Engineer: The target is a BLUF domain-containing protein from Alphaproteobacteria, with this sequence: MSVYRAIYSSRPFGFDSNTLSSILIHAKHANPKVGITGALICREDVYLQLLEGPEDAVKTAIERIRRDDRHVEFQLHVEHVVPARLFGKWAMLHDPAVTWIWSRSEVADDAVERTTPDEVTGFFLSLRDKMDAPGSEMND

The starting minibinder is: SILRRLLRRAGDLSPRRRRIFERVFDEVARRYPDAKEVVRAVVFVIASLPASPRELKELYLELDKRQRRMFLELMRQMRRARAQ

Computed backbone of the complex, before any changes:
């Protein structure tokens, strides 16, 4: 059975950064009900999220996320059907500290806008590989 | 402009808010020296009143790309300043 995958980036916006990131992190309670799995990278300067599941569920979630006023510069990098889930074990894996993605100066220099679909997918492959390594732990 | 609308709503800064304003202004203006007047106006408005996310987004959308980067850094610094 095929899976729909979407990957987006955006930038935190506002003075209470906990509101949107908290909603995205806590989506792990609602995601199983609609068949969504994925991963979320939350930094002070960028959000990066992968969503996988039924096409209608993923598209609905993406539109709700896109409309939220607590982030800006929403960019959809990946949107397509895939043969298998990358994060099927996680309702929403969360990693707040990712050293293998853009630096803060790179975000300031628009590296996010220039990133290809393969590069962005690679960030999530690296995250999954780190979570499968001995001694790894899942972040909340 | 939305900035002028927000300025009309701004009140006097409390001592606590004035200290936050000064800290954030110094940090952001150092990084964006060619935009000091815009930085001062935006920081003053934000320190003077709690604007809604919608109002902040309207202001953001009126800015050019360099000013938007400044605004995002301003917000990050304000969040850091409030955490003490």
């Amino acid at each position: 059975m095929s899976v729909y995958r979407a990957i987006y980036s955006s930038r935190p916006f506002g003075f209470d950064s906990n509101t949107l990131s908290s909603i995205l992190i806590h989506a792990k309670h609602a995601n199983p009900k609609v068949g969504i799995t994925g991963a979320l990278i939350c930094r002070e300067d960028v959000y990066l999220q992968l969503l996988e599941g039924p096409e209608d569920a993923v598209k609905t979630a993406i539109e709700r996320i896109r409309r939220d006023d607590r982030h800006v510069e929403f960019q959809l990098h990946v949107e397509h059907v895939v043969p298998a889930r990358l994060f099927g074990k996680w309702a929403m894996l969360h990693d707040p500290a990712v050293t293998w993605i853009w630096s803060r100066s790179e975000v300031a220099d628009d590296a996010v806008e220039r990133t290809t679909p393969d590069e962005v997918t690679g960030f999530f492959l690296s995250l999954r590989d780190k979570m499968d390594a001995p001694g790894s732990e899942m972040n909340d | 402009s939305i900035l002028r609308r927000l300025l009309r709503r701004a009140g006097d800064l409390s001592p606590r808010r004035r200290r936050i304003f000064e800290r954030v202004f110094d940090e952001v203006a150092r990084r964006y020296p060619d935009a000091k007047e815009v930085v001062r106006a935006v920081v003053f408005v934000i320190a003077s009143l709690p604007a809604s996310p919608r109002e902040l987004k309207e202001l953001y959308l009126e800015l050019d790309k360099r000013q938007r980067r400044m605004f995002l850094e301003l917000m990050r610094q304000m969040r850091r300043a409030r955490a003490q």

Analyst: Every structure and binding effect here comes from computation rather than measurement.

Engineer: The first trial swaps the binder's lysine 57 to arginine, lysine 65 to glutamate and methionine 75 to phenylalanine. What happens?

Analyst: The modelled interaction gets much weaker. Position 57 trades its salt bridge with target Asp69 for a backbone hydrogen bond to target His71. Lys65 paired with the target's Asp110 and Glu113, whereas glutamate, probably repelled, finds no steady partner. Phe75 loses methionine's contact with target Phe15. The start remains the working design.

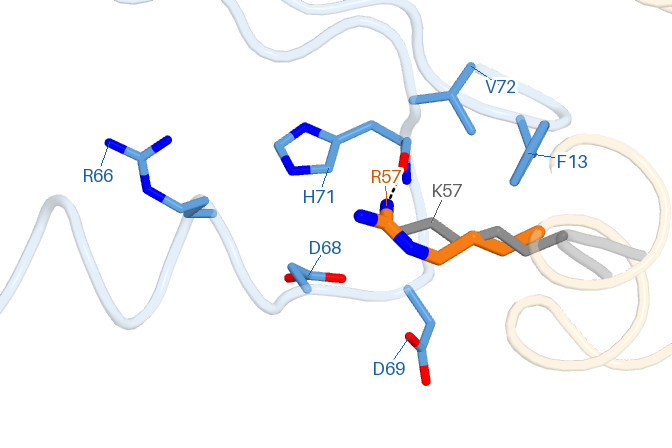
Lysine 57 to arginine near target Asp69 and His71, with the old side chain gray, the new one orange and target residues blue. Each close-up shows one of several predicted models, with close polar atoms joined by dashes; only those that persist from model to model count as bonds in the text.

Engineer: What about arginine 76 to isoleucine and methionine 78 to tyrosine?

Analyst: The modelled interaction gets stronger, and this becomes the working design. In helix 5, Arg76 formed a salt bridge with target Glu44 but sat near the target's positive Arg104. Isoleucine rests against target Glu44 and Asp45 without that repulsion, while Tyr78 keeps methionine's contact with target Phe15. Either swap could be responsible.

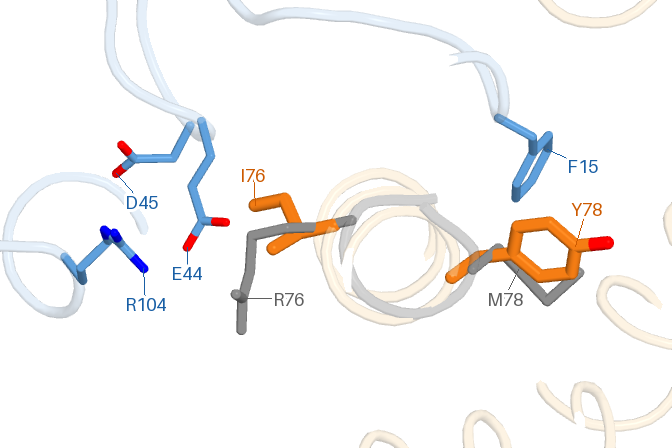
Arginine 76 to isoleucine and methionine 78 to tyrosine, with target Phe15, Glu44, Asp45 and Arg104.

Engineer: Next come isoleucine 46 to valine, lysine 57 to isoleucine and arginine 79 to tyrosine.

Analyst: The result is a much weaker modelled interaction, so none is kept. The shorter Val46 no longer holds target Phe15, Ile57 cannot form a salt bridge with target Asp69, and Tyr79 loses arginine's hydrogen bonds to the backbone of target Gly14 and Glu44. The binder also shifts position.

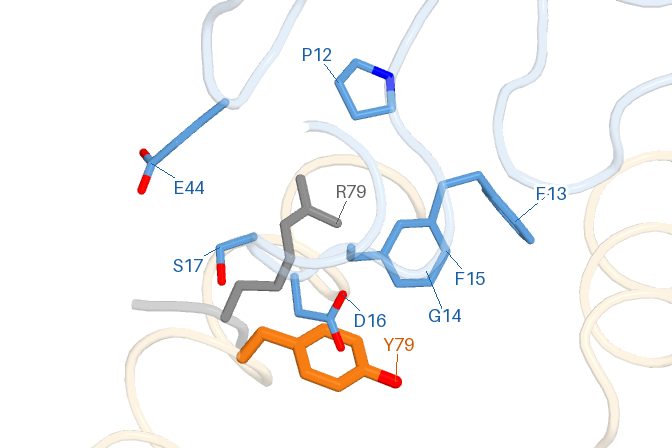
Arginine 79 to tyrosine, with target Gly14, Phe15 and Glu44.

Engineer: And alanine 51 to valine, methionine 75 to glutamine and arginine 82 to lysine?

Analyst: Together they strengthen the modelled interaction, giving a new working design. Gln75 still lies against target Phe13 and Phe15, and its amide adds hydrogen bonds to the backbone of target Pro12 and Gly14. Arg82 only grazed target Phe15, but lysine forms a salt bridge with target Asp16. Loop position 51 has no steady contact either way. The new polar links plausibly help, though no swap is isolated.

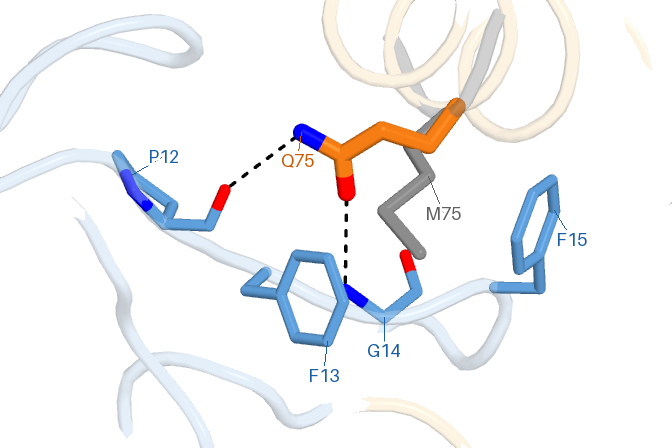
Methionine 75 to glutamine beside target Pro12, Phe13, Gly14 and Phe15.

Engineer: How do arginine 68 to tryptophan, phenylalanine 71 to arginine and arginine 80 to isoleucine fare?

Analyst: The modelled interaction is far weaker, with no reliable placement of the binder, so they are dropped. Phe71 lay against target Phe13 and Phe15, a greasy spot that probably suits a charge poorly. Arg80 had a salt bridge with target Glu44, while Arg68 only brushed target Glu73.

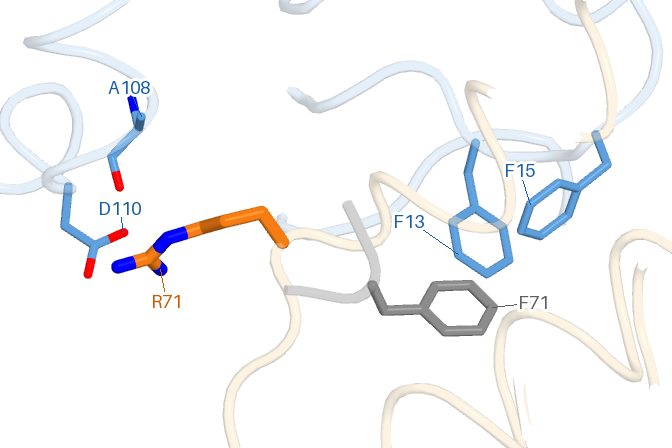
Phenylalanine 71 to arginine, laid onto the earlier pose, near target Phe13 and Phe15.

Engineer: Suppose leucine 56 goes to aspartate and phenylalanine 71 to tryptophan.

Analyst: That weakens the modelled interaction greatly, and neither stays. Trp71 still reaches target Phe13 and Phe15, but Asp56 in helix 4 keeps only the first of these leucine contacts. Burying a charge beside those rings is probably costly, though tryptophan's bulk may also matter.

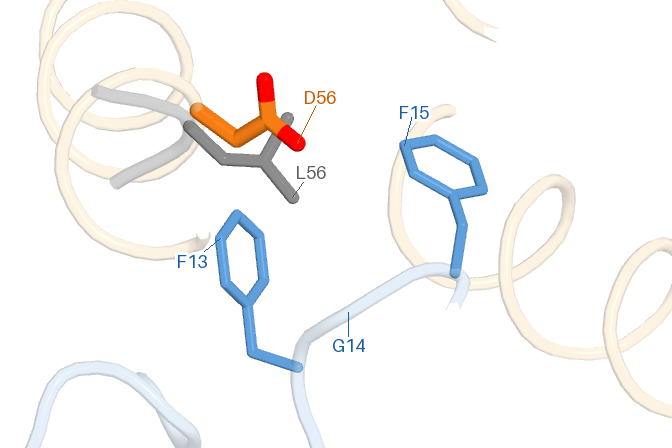
Leucine 56 to aspartate beside target Phe13, Gly14 and Phe15.

Engineer: What follows from arginine 68 to alanine, phenylalanine 71 to serine and arginine 79 to isoleucine?

Analyst: A much weaker modelled interaction, with an uncertain pose, so the working design stands. Serine is likely too small and polar to replace Phe71 against the target's phenylalanines, and isoleucine cannot supply Arg79's hydrogen bonds. Arg68 had little contact to lose.

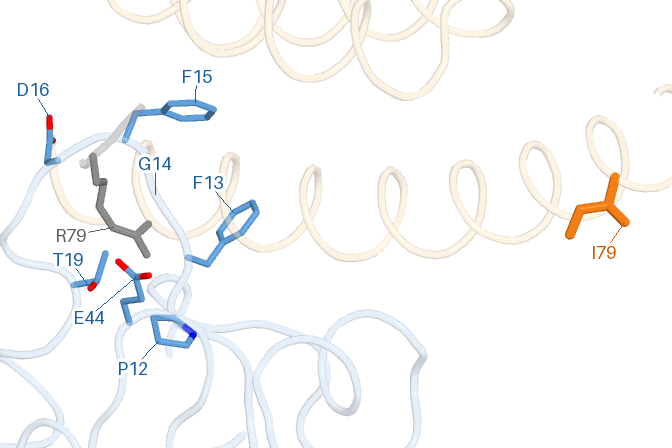
Arginine 79 to isoleucine, laid onto the earlier pose, near target Gly14 and Glu44.

Engineer: Now take tyrosine 60 to alanine and tyrosine 78 to phenylalanine.

Analyst: The modelled interaction gets weaker, and both are set aside. Tyr60 in helix 4 touched target Phe13, Val72 and Glu73, hydrogen-bonding to the last, whereas alanine reaches only target Phe13. Phe78 still meets target Phe15, making position 60 the likelier cause.

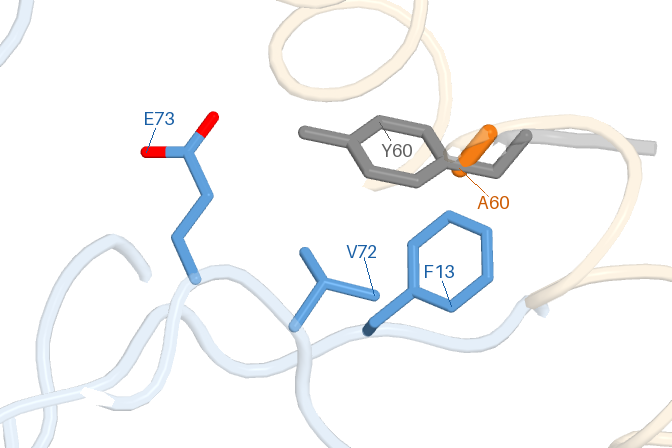
Tyrosine 60 to alanine, with target Phe13, Val72 and Glu73.

Engineer: What do leucine 74 to histidine and tyrosine 78 to histidine do?

Analyst: They weaken the modelled interaction and are not kept. Position 74 only skims target Phe15 either way, while His78 keeps contact with it and adds a backbone hydrogen bond. The cost may lie elsewhere, since the binder's Phe21, Gln75 and Lys82 lose their respective links to target Phe15, Pro12 and Asp16.

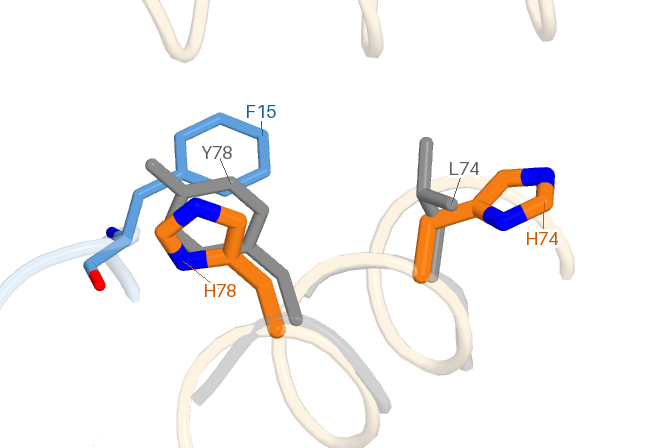
Tyrosine 78 and leucine 74, each to histidine, around target Phe15.

Engineer: Then arginine 69 to tyrosine, phenylalanine 71 to glycine and isoleucine 76 to alanine?

Analyst: The modelled interaction weakens sharply and no dependable pose emerges, so all are discarded. Tyrosine cannot replace Arg69's salt bridge with target Asp110, and alanine offers target Glu44 and Asp45 less surface. Glycine removes the ring at 71 and may loosen helix 5.

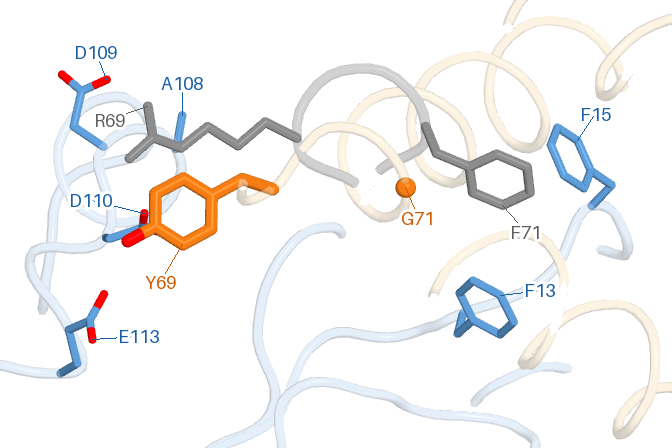
Arginine 69 to tyrosine and phenylalanine 71 to glycine, laid onto the earlier pose, near target Phe13, Phe15 and Asp110.

Engineer: How about leucine 72 to phenylalanine and tyrosine 78 to threonine?

Analyst: The modelled interaction is essentially unchanged, and the working design stays. Position 72 keeps target Arg11 and exchanges target Phe13 for Val72 and Glu73. Thr78 still touches target Phe15. Both positions seem tolerant, unless their effects cancel.

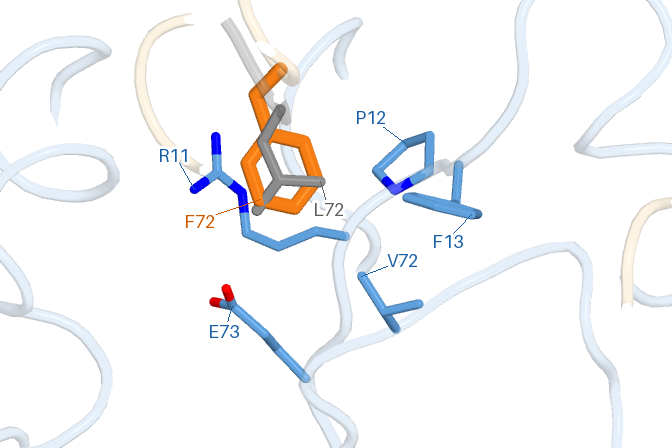
Leucine 72 to phenylalanine among target Arg11, Phe13, Val72 and Glu73.

Engineer: This trial has phenylalanine 21 to valine, arginine 54 to tyrosine and tyrosine 60 to leucine.

Analyst: It gives a weaker modelled interaction and is not adopted. Val21 in helix 2 loses the contact with target Phe15. Leu60 retains target Phe13 and Val72 but has no hydroxyl to offer target Glu73. Tyr54 leans more firmly on target Asp69 than arginine did, but the binder's Lys57 loses its salt bridge there.

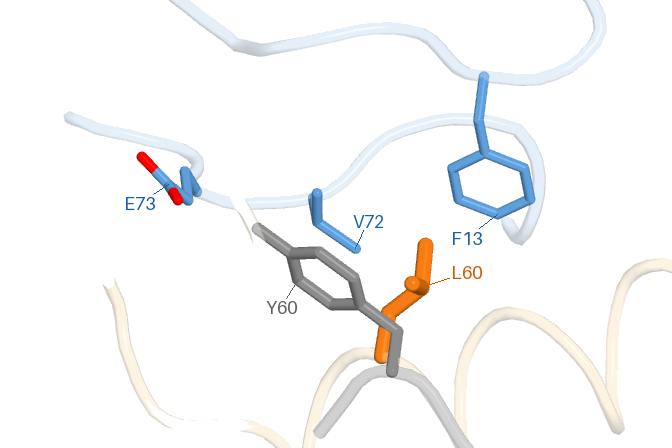
Tyrosine 60 to leucine, with target Phe13, Val72 and Glu73.

Engineer: What comes of lysine 57 to arginine, isoleucine 76 to glutamate and lysine 82 to tyrosine?

Analyst: The modelled interaction weakens, so nothing carries forward. Arg57 keeps the salt bridge with target Asp69, but loses contact with target Val72 and a hydrogen bond to target Asp68's backbone. Glu76 pairs with target Arg11, yet sits against the target's like-charged Asp45. Tyr82 gives up the salt bridge with target Asp16.

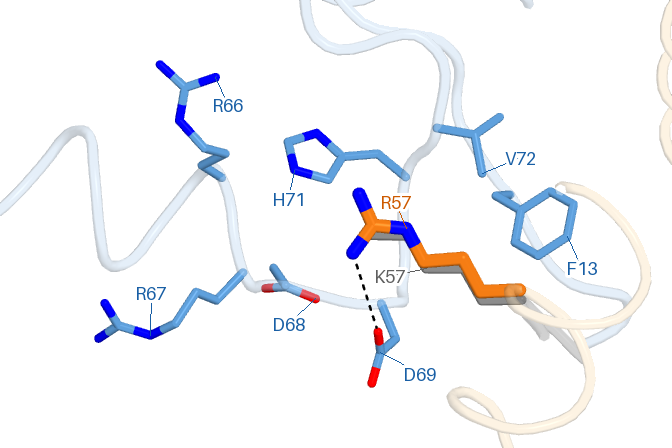
Lysine 57 to arginine beside target Asp68, Asp69 and Val72.

Engineer: And leucine 56 to glycine with phenylalanine 71 to glutamine?

Analyst: The modelled interaction becomes much weaker, leaving the pose in doubt, and neither is retained. Both original side chains nestled against target Phe13 and Phe15. Glycine and a polar amide probably leave those rings poorly covered.

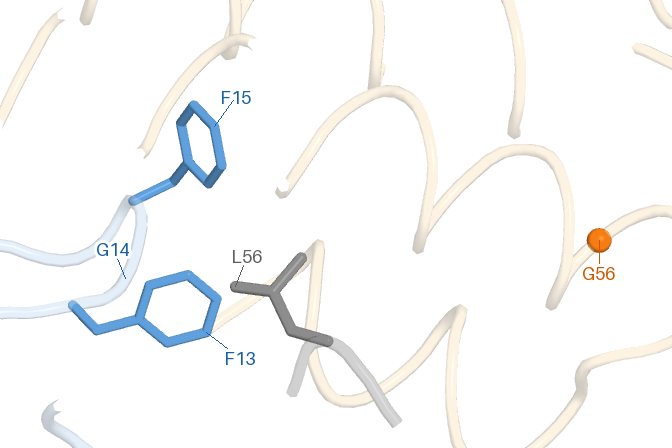
Leucine 56 to glycine, laid onto the earlier pose, near target Phe13 and Phe15.

Engineer: Consider lysine 57 to valine, tyrosine 60 to lysine and lysine 82 to isoleucine.

Analyst: Here the modelled interaction is far weaker, without a trustworthy pose, so the working design holds. The swaps remove the charges that paired with target Asp69 and Asp16, and replace the ring lying against target Phe13 and Val72 with a flexible, charged chain. Any of these could contribute.

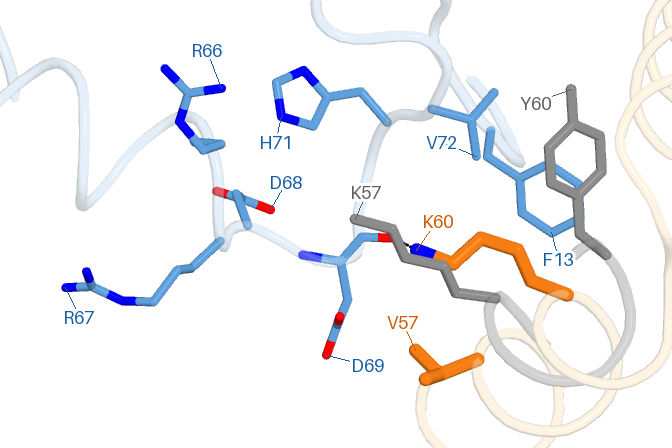
Tyrosine 60 to lysine and lysine 57 to valine, with target Phe13, Asp69, Val72 and Glu73.

Engineer: What about leucine 74 to arginine, arginine 79 to histidine and lysine 82 to arginine?

Analyst: These make the modelled interaction weaker and are left out. Arg74 loses leucine's faint touch on target Phe15. His79 touches that residue and hydrogen-bonds to target Gly14, but no longer to target Glu44. Arg82 exchanges the salt bridge with target Asp16 for a hydrogen bond to target Phe15's backbone.

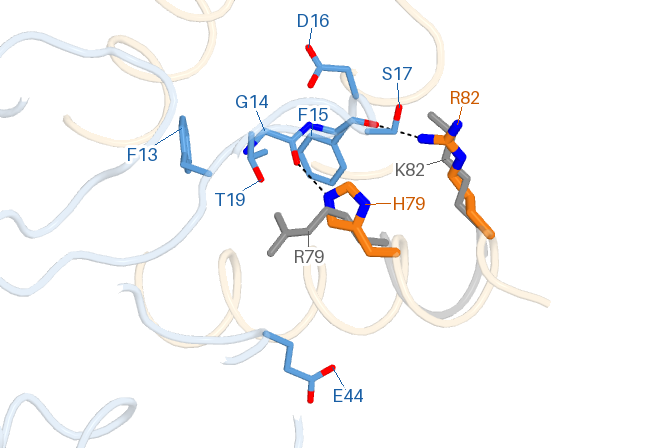
Arginine 79 to histidine and lysine 82 to arginine, with target Gly14, Phe15, Asp16 and Glu44.

Engineer: Which design is best overall?

Analyst: The working design from the fourth trial, carrying Val51, Gln75, Ile76, Tyr78 and Lys82. Its modelled interaction is much stronger than the start's, and its interface is confidently predicted. Its sequence is: SILRRLLRRAGDLSPRRRRIFERVFDEVARRYPDAKEVVRAVVFVIASLPVSPRELKELYLELDKRQRRMFLELQIQYRRAKAQ

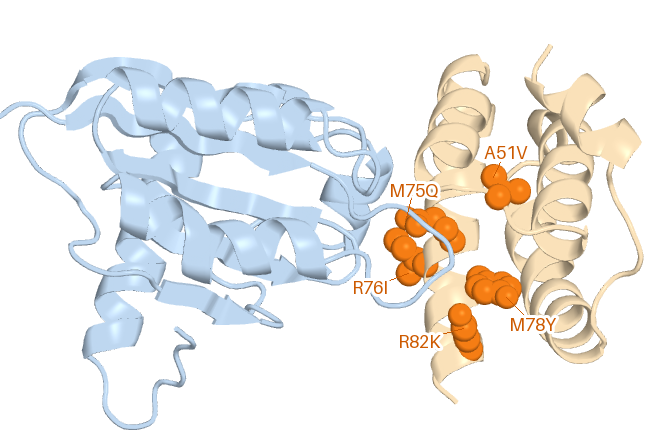
The final complex, with the target pale blue, the binder pale orange and side chains that differ from the start as orange spheres.

Engineer: So what does this target want from a binder?

Analyst: The predictions favor hydrophobic cover for the target's Phe13 and Phe15, with the binder's Leu56 and Phe71 against both, and Phe21 and Ile46 against the latter. They also favor hydrogen-bond donors for that loop's backbone, as with binder Gln75 and Arg79, and a tyrosine at 60 that offers both a ring and a hydroxyl for target Glu73.

Around this core, they favor positive binder residues facing target acids: Lys57 with Asp69, Lys65 and Arg69 with Asp110, Arg80 with Glu44, and Lys82 with Asp16. Binder position 76, near target Arg104, appears to suit uncharged isoleucine, while 72 and 78 look more flexible.

They disfavor small, polar or charged residues at binder positions 56 and 71, an acid at 65, and losing Tyr60 or Arg79. Because every swap came with others, each of these preferences remains an inference.